Design review: a helical minibinder against L-rhamnose mutarotase

The target is L-rhamnose mutarotase from Aquitalea sp. LB_tupeE, and the binder is a minibinder of 80 residues.

Target sequence: MTHGQALCTLAFRMQLYPGQADEYQRRHAAIWPELRTALLDAGIVEYRIFHDANDDALFAVLYCQQPARLAELPSLPVMQQWWAYMADIMVTQPDLAPVQHALHSMFVLSLGEVAPCAS
Starting binder sequence: QSALERAEEELEREYEKLLESDDREGALRAFINFILGLYKSMGLSEEEKRQLSEMFREQMREYRRALKEAEAKEAKEAAQ

Backbone model:
């Protein structure tokens, strides 16, 4: 059996202002090419964002090879620019970065054996 | 004049440039870069950043409303 490359799962909750889900989705459909490249270059393999219509919360789940590299994203100009661009429709820190509440993994079921991230 | 009052004046002037620009996407990116620069350069407290950010949010909402209205007008004229 060959060990697969370790993938780390990160998840967090963010908060939209009320009624902004369609606008949020529209902006991400037109995600800036430079931002897309920066996210993939940081080692993101897959990134999914879900909306809860009850309270307009967003739940992000991403898979990455090297989670330490994601810590560099907040310092990238294109990341900061995107966050400021999105700040009119969602809850942010004072400097316009989105408020993110880390979520903890509670259960994983996978088809086949996948090596977990070195959590 | 406080650092926050100076930052607000600079942000208002930059917002006026955004409203006047023919290059809407380029001007919007420049406006965004401008407030990010103010956070780095002006020595604002966290509360002052929060207040400046609220001004920026309001400007962005106003700008987007104006943009939607302009796009609707252009689409209507193109259909004539």
């Amino acid at each position: 059996m060959t060990h697969g490359q370790a993938l780390c799962t990160l998840a967090f909750r963010m908060q939209l202002y009320p009624g902004q889900a369609d606008e949020y989705q529209r902006r991400h459909a037109a995600i800036w090419p430079e931002l897309r490249t920066a996210l993939l270059d940081a080692g993101i393999v897959e990134y999914r964002i879900f909306h809860d219509a009850n309270d307009d919360a967003l739940f992000a789940v991403l898979y990455c090879q090297q989670p330490a590299r994601l810590a560099e994203l907040p310092s990238l100009p294109v990341m900061q620019q995107w966050w400021a661009y999105m700040a009119d429709i969602m809850v942010t820190q004072p400097d316009l970065a989105p408020v993110q509440h880390a979520l903890h993994s509670m259960f994983v079921l996978s088809l086949g054996e996948v090596a977990p991230c070195a959590s | 004049q406080s650092a926050l009052e100076r930052a607000e004046e600079e942000l208002e002037r930059e917002y006026e440039k955004l409203l006047e620009s023919d290059d809407r996407e380029g001007a919007l990116r420049a406006f965004i870069n401008f407030i990010l620069g103010l956070y780095k350069s002006m020595g604002l407290s966290e509360e002052e950043k929060r207040q400046l950010s609220e001004m920026f949010r309001e400007q962005m909402r106003e700008y987007r409303r104006a943009l939607k209205e302009a796009e609707a007008k252009e689409a209507k004229e193109a259909a004539q």

The structures and the verdicts on binding described here were all computed by a model; nothing was measured in the laboratory.

The first step was the replacement S41T in the starting design, which served as the first baseline. Ser41 sat near the end of the binder's second helix and had no steady contact with the target. On this prediction, S41T would make binding weaker. Thr41 had no steady contact either, but the binder was placed differently on the target. The contacts at this position do not explain the result. The baseline stayed as it was.

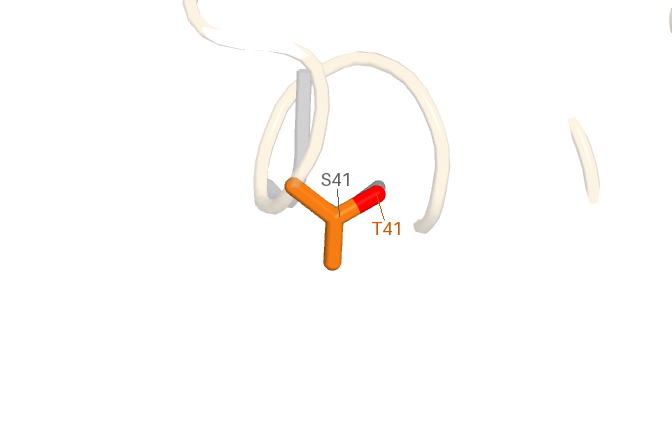
S41T, with the old binder laid onto the new pose, the old side chain in gray and the new one in orange; no target residue (these are blue in the close-ups) is near enough to be drawn. Dashes in these pictures mark polar contacts in a single prediction; a bond that most other predictions lack is treated as absent in the text.

The next step was M60Q, in the third helix. Met60 rested against the target's Asp88, an acidic loop residue. M60Q is expected to leave binding about as it is. Gln60 kept the contact with Asp88 and added hydrogen bonds to the backbone of the target's Ala84 and Tyr85, while the binder's Ile32 gained contact with Ala84. A polar side chain evidently suits this spot, but the extra hydrogen bonds brought no clear predicted gain. The baseline was kept.

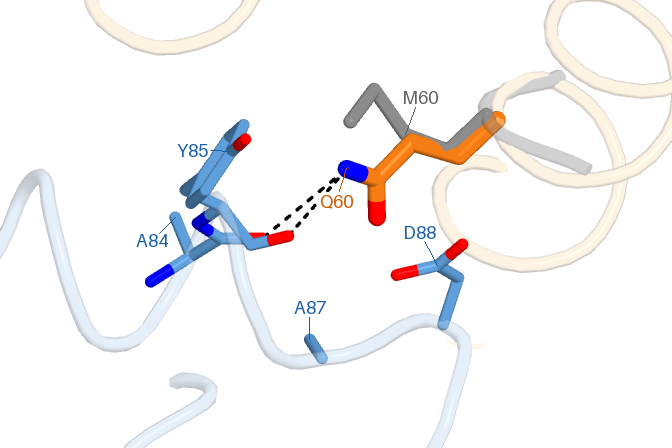
M60Q beside the target's Ala84, Tyr85, Ala87 and Asp88.

Then came Y39I, in the second helix. Tyr39 lay against Asp95 and Leu96 in a loop of the target. When Y39I is applied, contact with the target should weaken greatly. The model did not settle on a reliable placement for this variant, so no new contacts can be read from it. Isoleucine is greasy but smaller than tyrosine and has no aromatic ring, which may be why it could not stand in. Tyr39 stayed in the baseline.

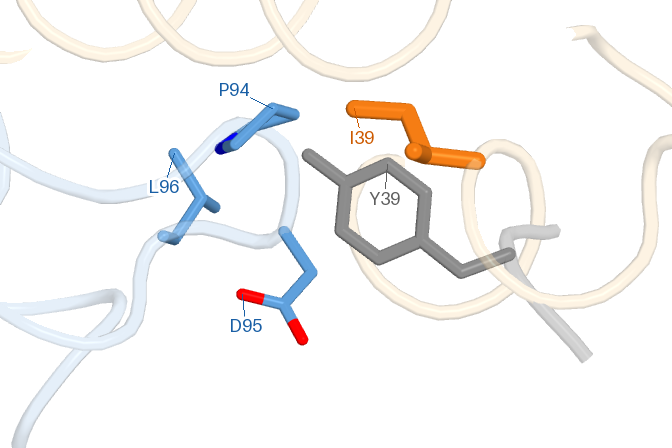
Y39I, with the variant laid onto the earlier design's pose, beside the target's Pro94, Asp95 and Leu96.

S53Y followed, in the third helix. Ser53 made a hydrogen bond to the backbone of the target's Pro94 and touched Leu96. Relative to the baseline, S53Y seems to strongly disfavor predicted complex formation with the target. Tyr53 did reach Pro94 and Leu96, but the binder's Ile35 and Tyr39 lost their contact with Leu96, and Arg50 lost Pro94. New contacts elsewhere, including a hydrogen bond from Lys40 to the target's Gln80, did not make up for this. The likely reason is size: the large ring seems to have displaced its neighbors. Ser53 was retained.

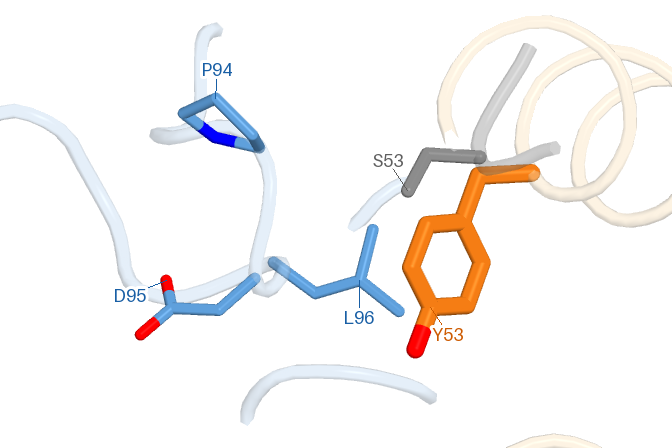
S53Y beside the target's Pro94, Asp95 and Leu96.

Position 60 came up again with M60K, again replacing the Met60 that touched Asp88. Benchmarked against the baseline, the M60K variant ranked about equally for predicted binding. Lys60 formed a salt bridge with Asp88 and hydrogen bonds to the backbone of Ala84 and Tyr85, but its positive charge also came close to the target's Arg27. That repulsion may have offset part of the benefit. Met60 remained in the baseline.

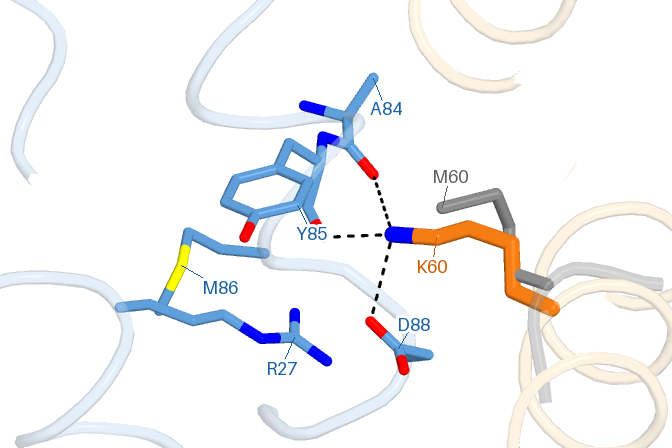
M60K beside the target's Arg27, Ala84, Tyr85, Met86 and Asp88.

The following step was E46Q, early in the third helix, where Glu46 made only marginal contact with the target's Pro94. On this prediction, E46Q would make binding no different, or nearly so. Gln46 touched Pro94 just as lightly. The two side chains are similar in size, and the loss of a negative charge seems to matter little here. The baseline did not change.

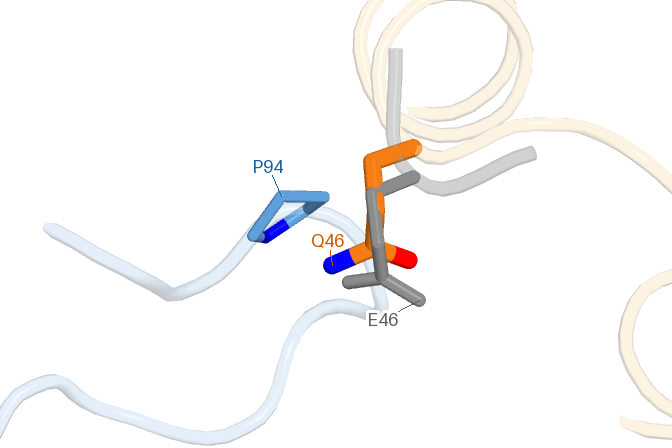
E46Q beside the target's Pro94.

R57W replaced a busier residue of the third helix. Arg57 made hydrogen bonds to the target's Tyr17 and Thr92 and to the backbone of Ala87, and it also lay against Tyr17, Ala87 and Asp88. R57W is expected to weaken binding severely. The model gave no dependable placement for the variant, so its contacts cannot be interpreted. Tryptophan is bulky and lacks arginine's charge, so it is a poor substitute for a side chain with so many polar partners. Arg57 was kept.

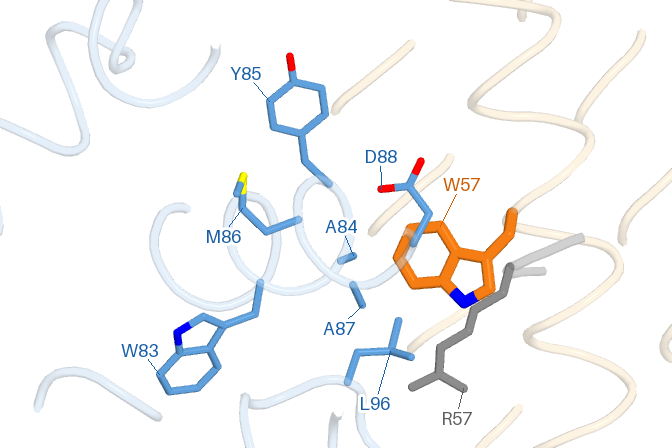
R57W beside target residues including Ala84, Tyr85, Ala87, Asp88 and Leu96.

Y39D returned to the second helix, at the tyrosine lying against Asp95 and Leu96. When Y39D is applied, contact with the target should weaken greatly. Again no trustworthy placement emerged. Aspartate is small and negatively charged, and so poorly matched to a site that includes the target's own Asp95 and the greasy Leu96. The baseline still carried Tyr39.

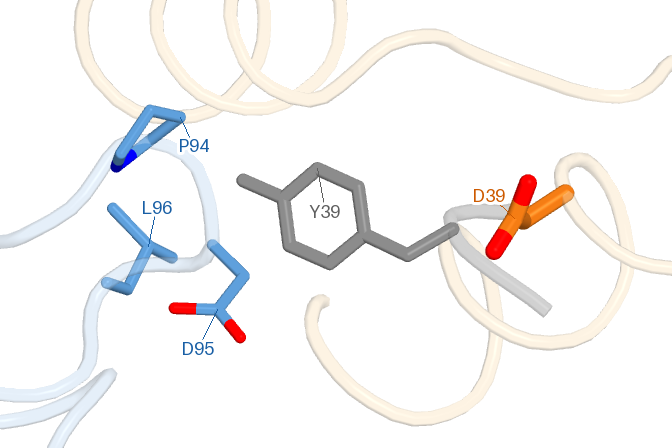
Y39D, with the variant laid onto the earlier design's pose, beside the target's Pro94, Asp95 and Leu96.

F56V was made in the third helix, where Phe56 filled in against the target's Ala84 and Leu96. Relative to the baseline, F56V seems to strongly disfavor predicted complex formation with the target. The binder took up a different pose, in which Val56 only grazed Tyr17 and Gln20. Valine is greasy too, but much smaller, so the likely loss is the broad surface that phenylalanine offered. Phe56 stayed.

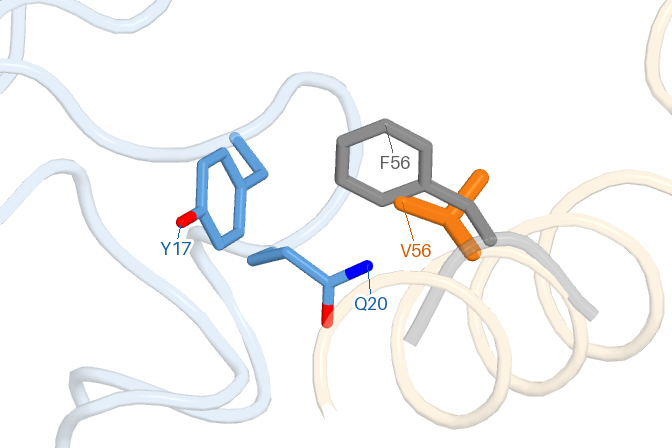
F56V, with the old binder laid onto the new pose, beside the target's Tyr17 and Gln20.

M60R put another side chain in place of Met60, which still rested against Asp88. Benchmarked against the baseline, the M60R variant ranked higher for predicted binding. Arg60 made a salt bridge with Asp88 and hydrogen bonds to the backbone of Ala84 and Tyr85, and it also lay against the side of Tyr85, despite sitting near the like-charged Arg27. Lysine had offered the same charge without that contact to Tyr85, so arginine's larger side chain may be what made the difference. M60R was carried forward, and the starting design with Arg60 became the baseline.

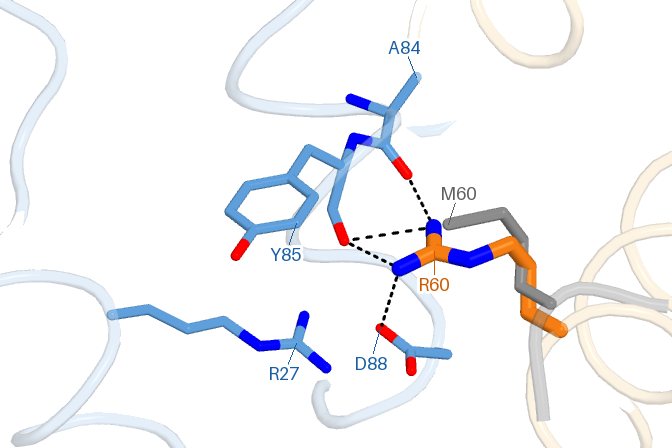
M60R beside the target's Arg27, Ala84, Tyr85 and Asp88.

R57L was tried on this new baseline, in which Arg57 made hydrogen bonds to Tyr17 and Thr92 and lay against Tyr17. On this prediction, R57L would make binding weaker. Leu57 rested instead on Ala87, Asp88 and Leu96, and the binder's Lys49 lost its contact with Pro94. Leucine cannot form side-chain hydrogen bonds, so the loss of those to Tyr17 and Thr92 probably contributed. Arg57 was retained.

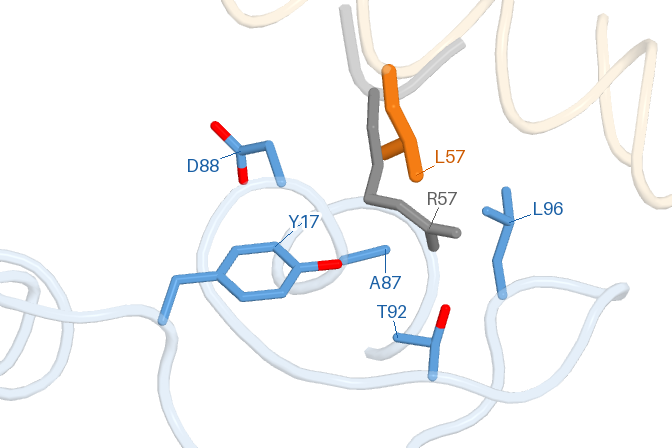
R57L beside the target's Tyr17, Ala87, Asp88, Thr92 and Leu96.

S53F came next, at the serine that bonded to the backbone of Pro94 and touched Leu96. S53F is expected to weaken binding severely. Phe53 lay against Ala87 and Leu96, while Ile35 lost Leu96, Tyr39 lost Asp95 and Lys49 lost Pro94. As with tyrosine here, a large ring appears to cost the surrounding residues their contacts. The baseline kept Ser53.

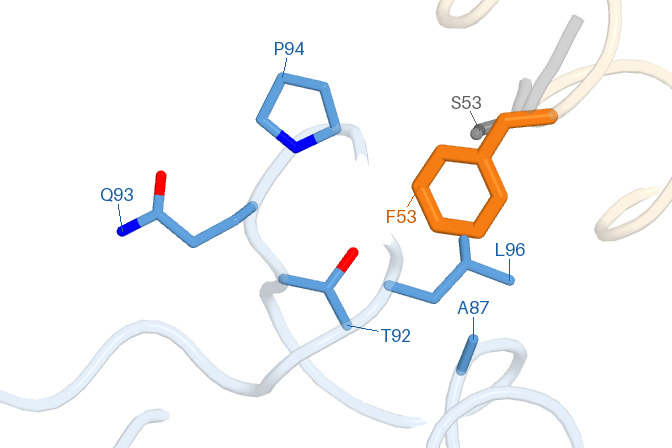
S53F beside the target's Ala87, Thr92, Gln93, Pro94 and Leu96.

S53A replaced the same serine, with the same contacts to Pro94 and Leu96. When S53A is applied, contact with the target should strengthen. This is a prediction about the complex as a whole, because Ala53 itself made only faint contact with Pro94 and Leu96 and gave up the serine's hydrogen bond. A small side chain seems to fit where large rings did not, though the contacts alone do not show why alanine outdid serine. S53A was carried forward, so the baseline now held Arg60 and Ala53.

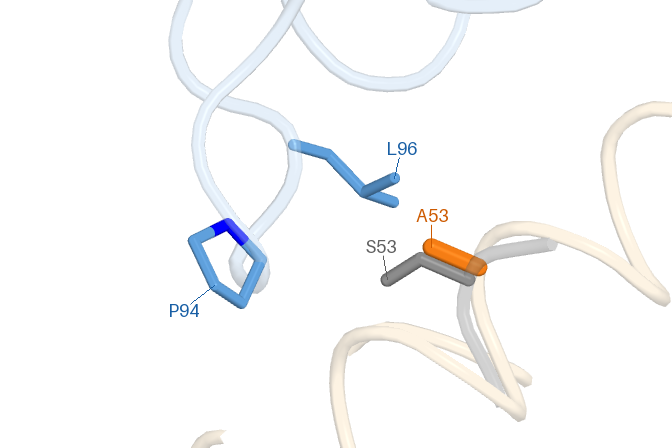
S53A beside the target's Pro94 and Leu96.

The next step, R29E, was in the second helix, where Arg29 lay against the target's Trp32. Relative to the baseline, R29E seems to strongly disfavor predicted complex formation with the target. No reliable placement was found for the variant. Glutamate is shorter than arginine and reverses its charge, and either change could be to blame. Arg29 stayed.

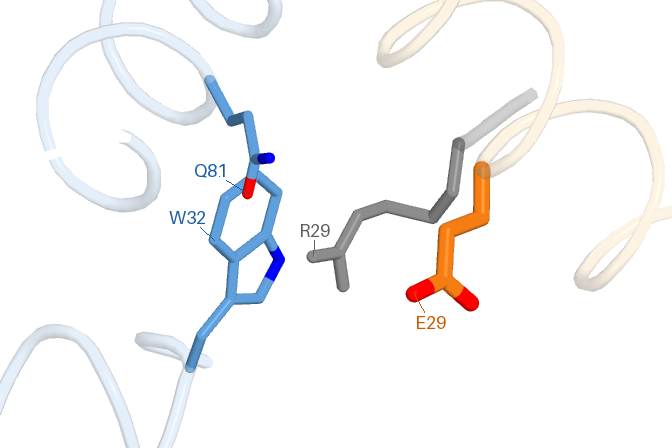
R29E, with the variant laid onto the earlier design's pose, beside the target's Trp32 and Gln81.

R29I addressed the same arginine and its contact with Trp32. Benchmarked against the baseline, the R29I variant ranked far lower for predicted binding. Ile29 had no steady contact with the target, and Arg60 lost its contact with Tyr85. Isoleucine is shorter and uncharged, so it probably cannot replace arginine's reach to Trp32. The baseline was unchanged.

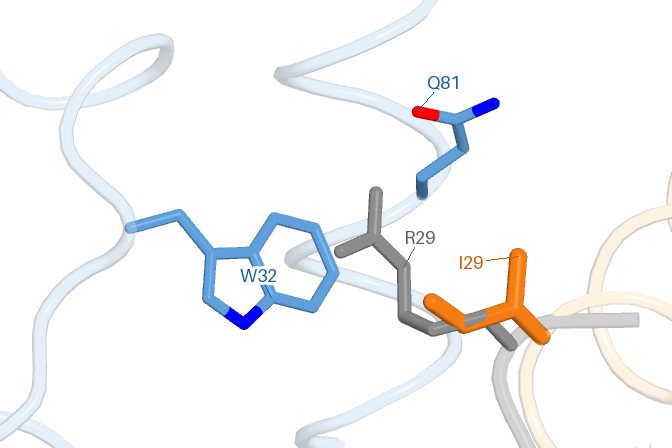
R29I beside the target's Trp32 and Gln81.

R50M was made in the third helix, where Arg50 rested on the target's Pro94. On this prediction, R50M would make binding no different, or nearly so. Met50 rested on Pro94 as well. Proline is uncharged, so a long greasy side chain can plausibly do the same work as arginine. Arg50 was kept.

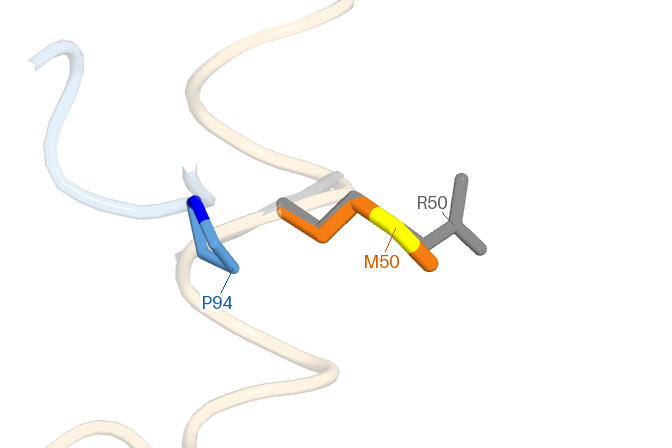
R50M beside the target's Pro94.

Y39R replaced Tyr39, which in this baseline made a hydrogen bond to the backbone of Pro94 and lay against Asp95 and Leu96. Y39R is expected to weaken binding severely. Arg39 kept the hydrogen bond and the contact with Asp95 but lost Leu96; Ile35 also lost Leu96, and Lys49 lost Pro94. Having a positive charge near Asp95 evidently did not compensate for losing the aromatic ring. Tyr39 remained.

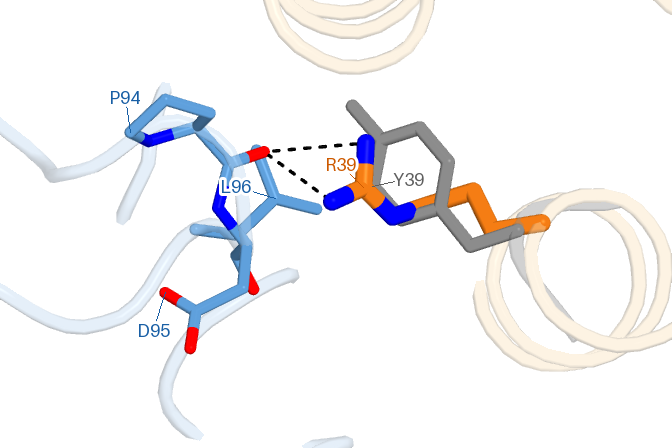
Y39R beside the target's Pro94, Asp95 and Leu96.

The best design was therefore the starting binder with M60R and S53A, and it was predicted to bind far better than the start.

Final binder sequence: QSALERAEEELEREYEKLLESDDREGALRAFINFILGLYKSMGLSEEEKRQLAEMFREQRREYRRALKEAEAKEAKEAAQ

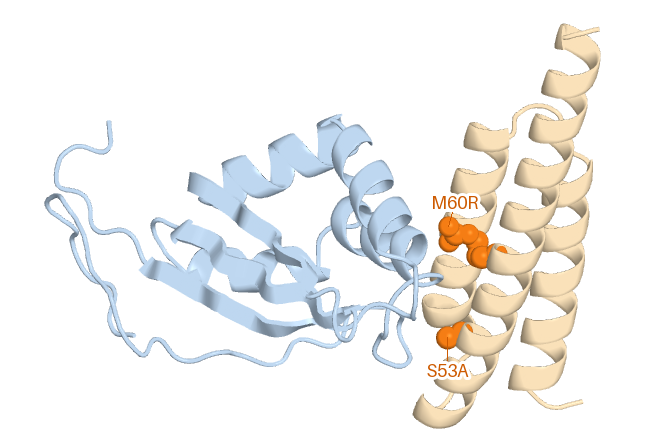
The whole final complex, with the target in pale blue, the binder in pale orange, and the side chains that differ from the start, Arg60 and Ala53, as orange spheres.

For this target, the predictions favor a binder that sets two helices against the helix carrying Gln81, Ala84 and Tyr85 and the loops around Asp88 and Leu96. Position 39 wants tyrosine beside Asp95 and Leu96: isoleucine, aspartate and arginine were all predicted to be much worse. Position 56 wants a large aromatic side chain against Ala84 and Leu96, although valine was the only alternative tried. Position 29 favors arginine next to Trp32, with both a negative and a greasy replacement faring badly. Position 57 also favors arginine, which can bond to Tyr17 and Thr92; leucine was worse and tryptophan much worse.

Position 60 rewards arginine near Asp88 and Tyr85. Glutamine and lysine were merely tolerated, so neither polarity nor positive charge is enough by itself. Position 53, close to Pro94 and Leu96, should stay small: alanine was favored over serine, while phenylalanine and tyrosine were strongly disfavored. Alanine's advantage was seen only with Arg60 already in place. Positions 46 and 50, both near Pro94, accepted the single replacement tried at each and look like places where sequence can vary. Position 41 is a caution, since even a small change away from the interface was predicted to hurt.

The main things to avoid are bulky rings at position 53, and the loss of the aromatic residues at 39 and 56 or the arginines at 29 and 57. Leu28, Ile32, Asn33, Leu36 and Arg64 also touch the target in the final model, but none of them was varied, so their importance remains untested.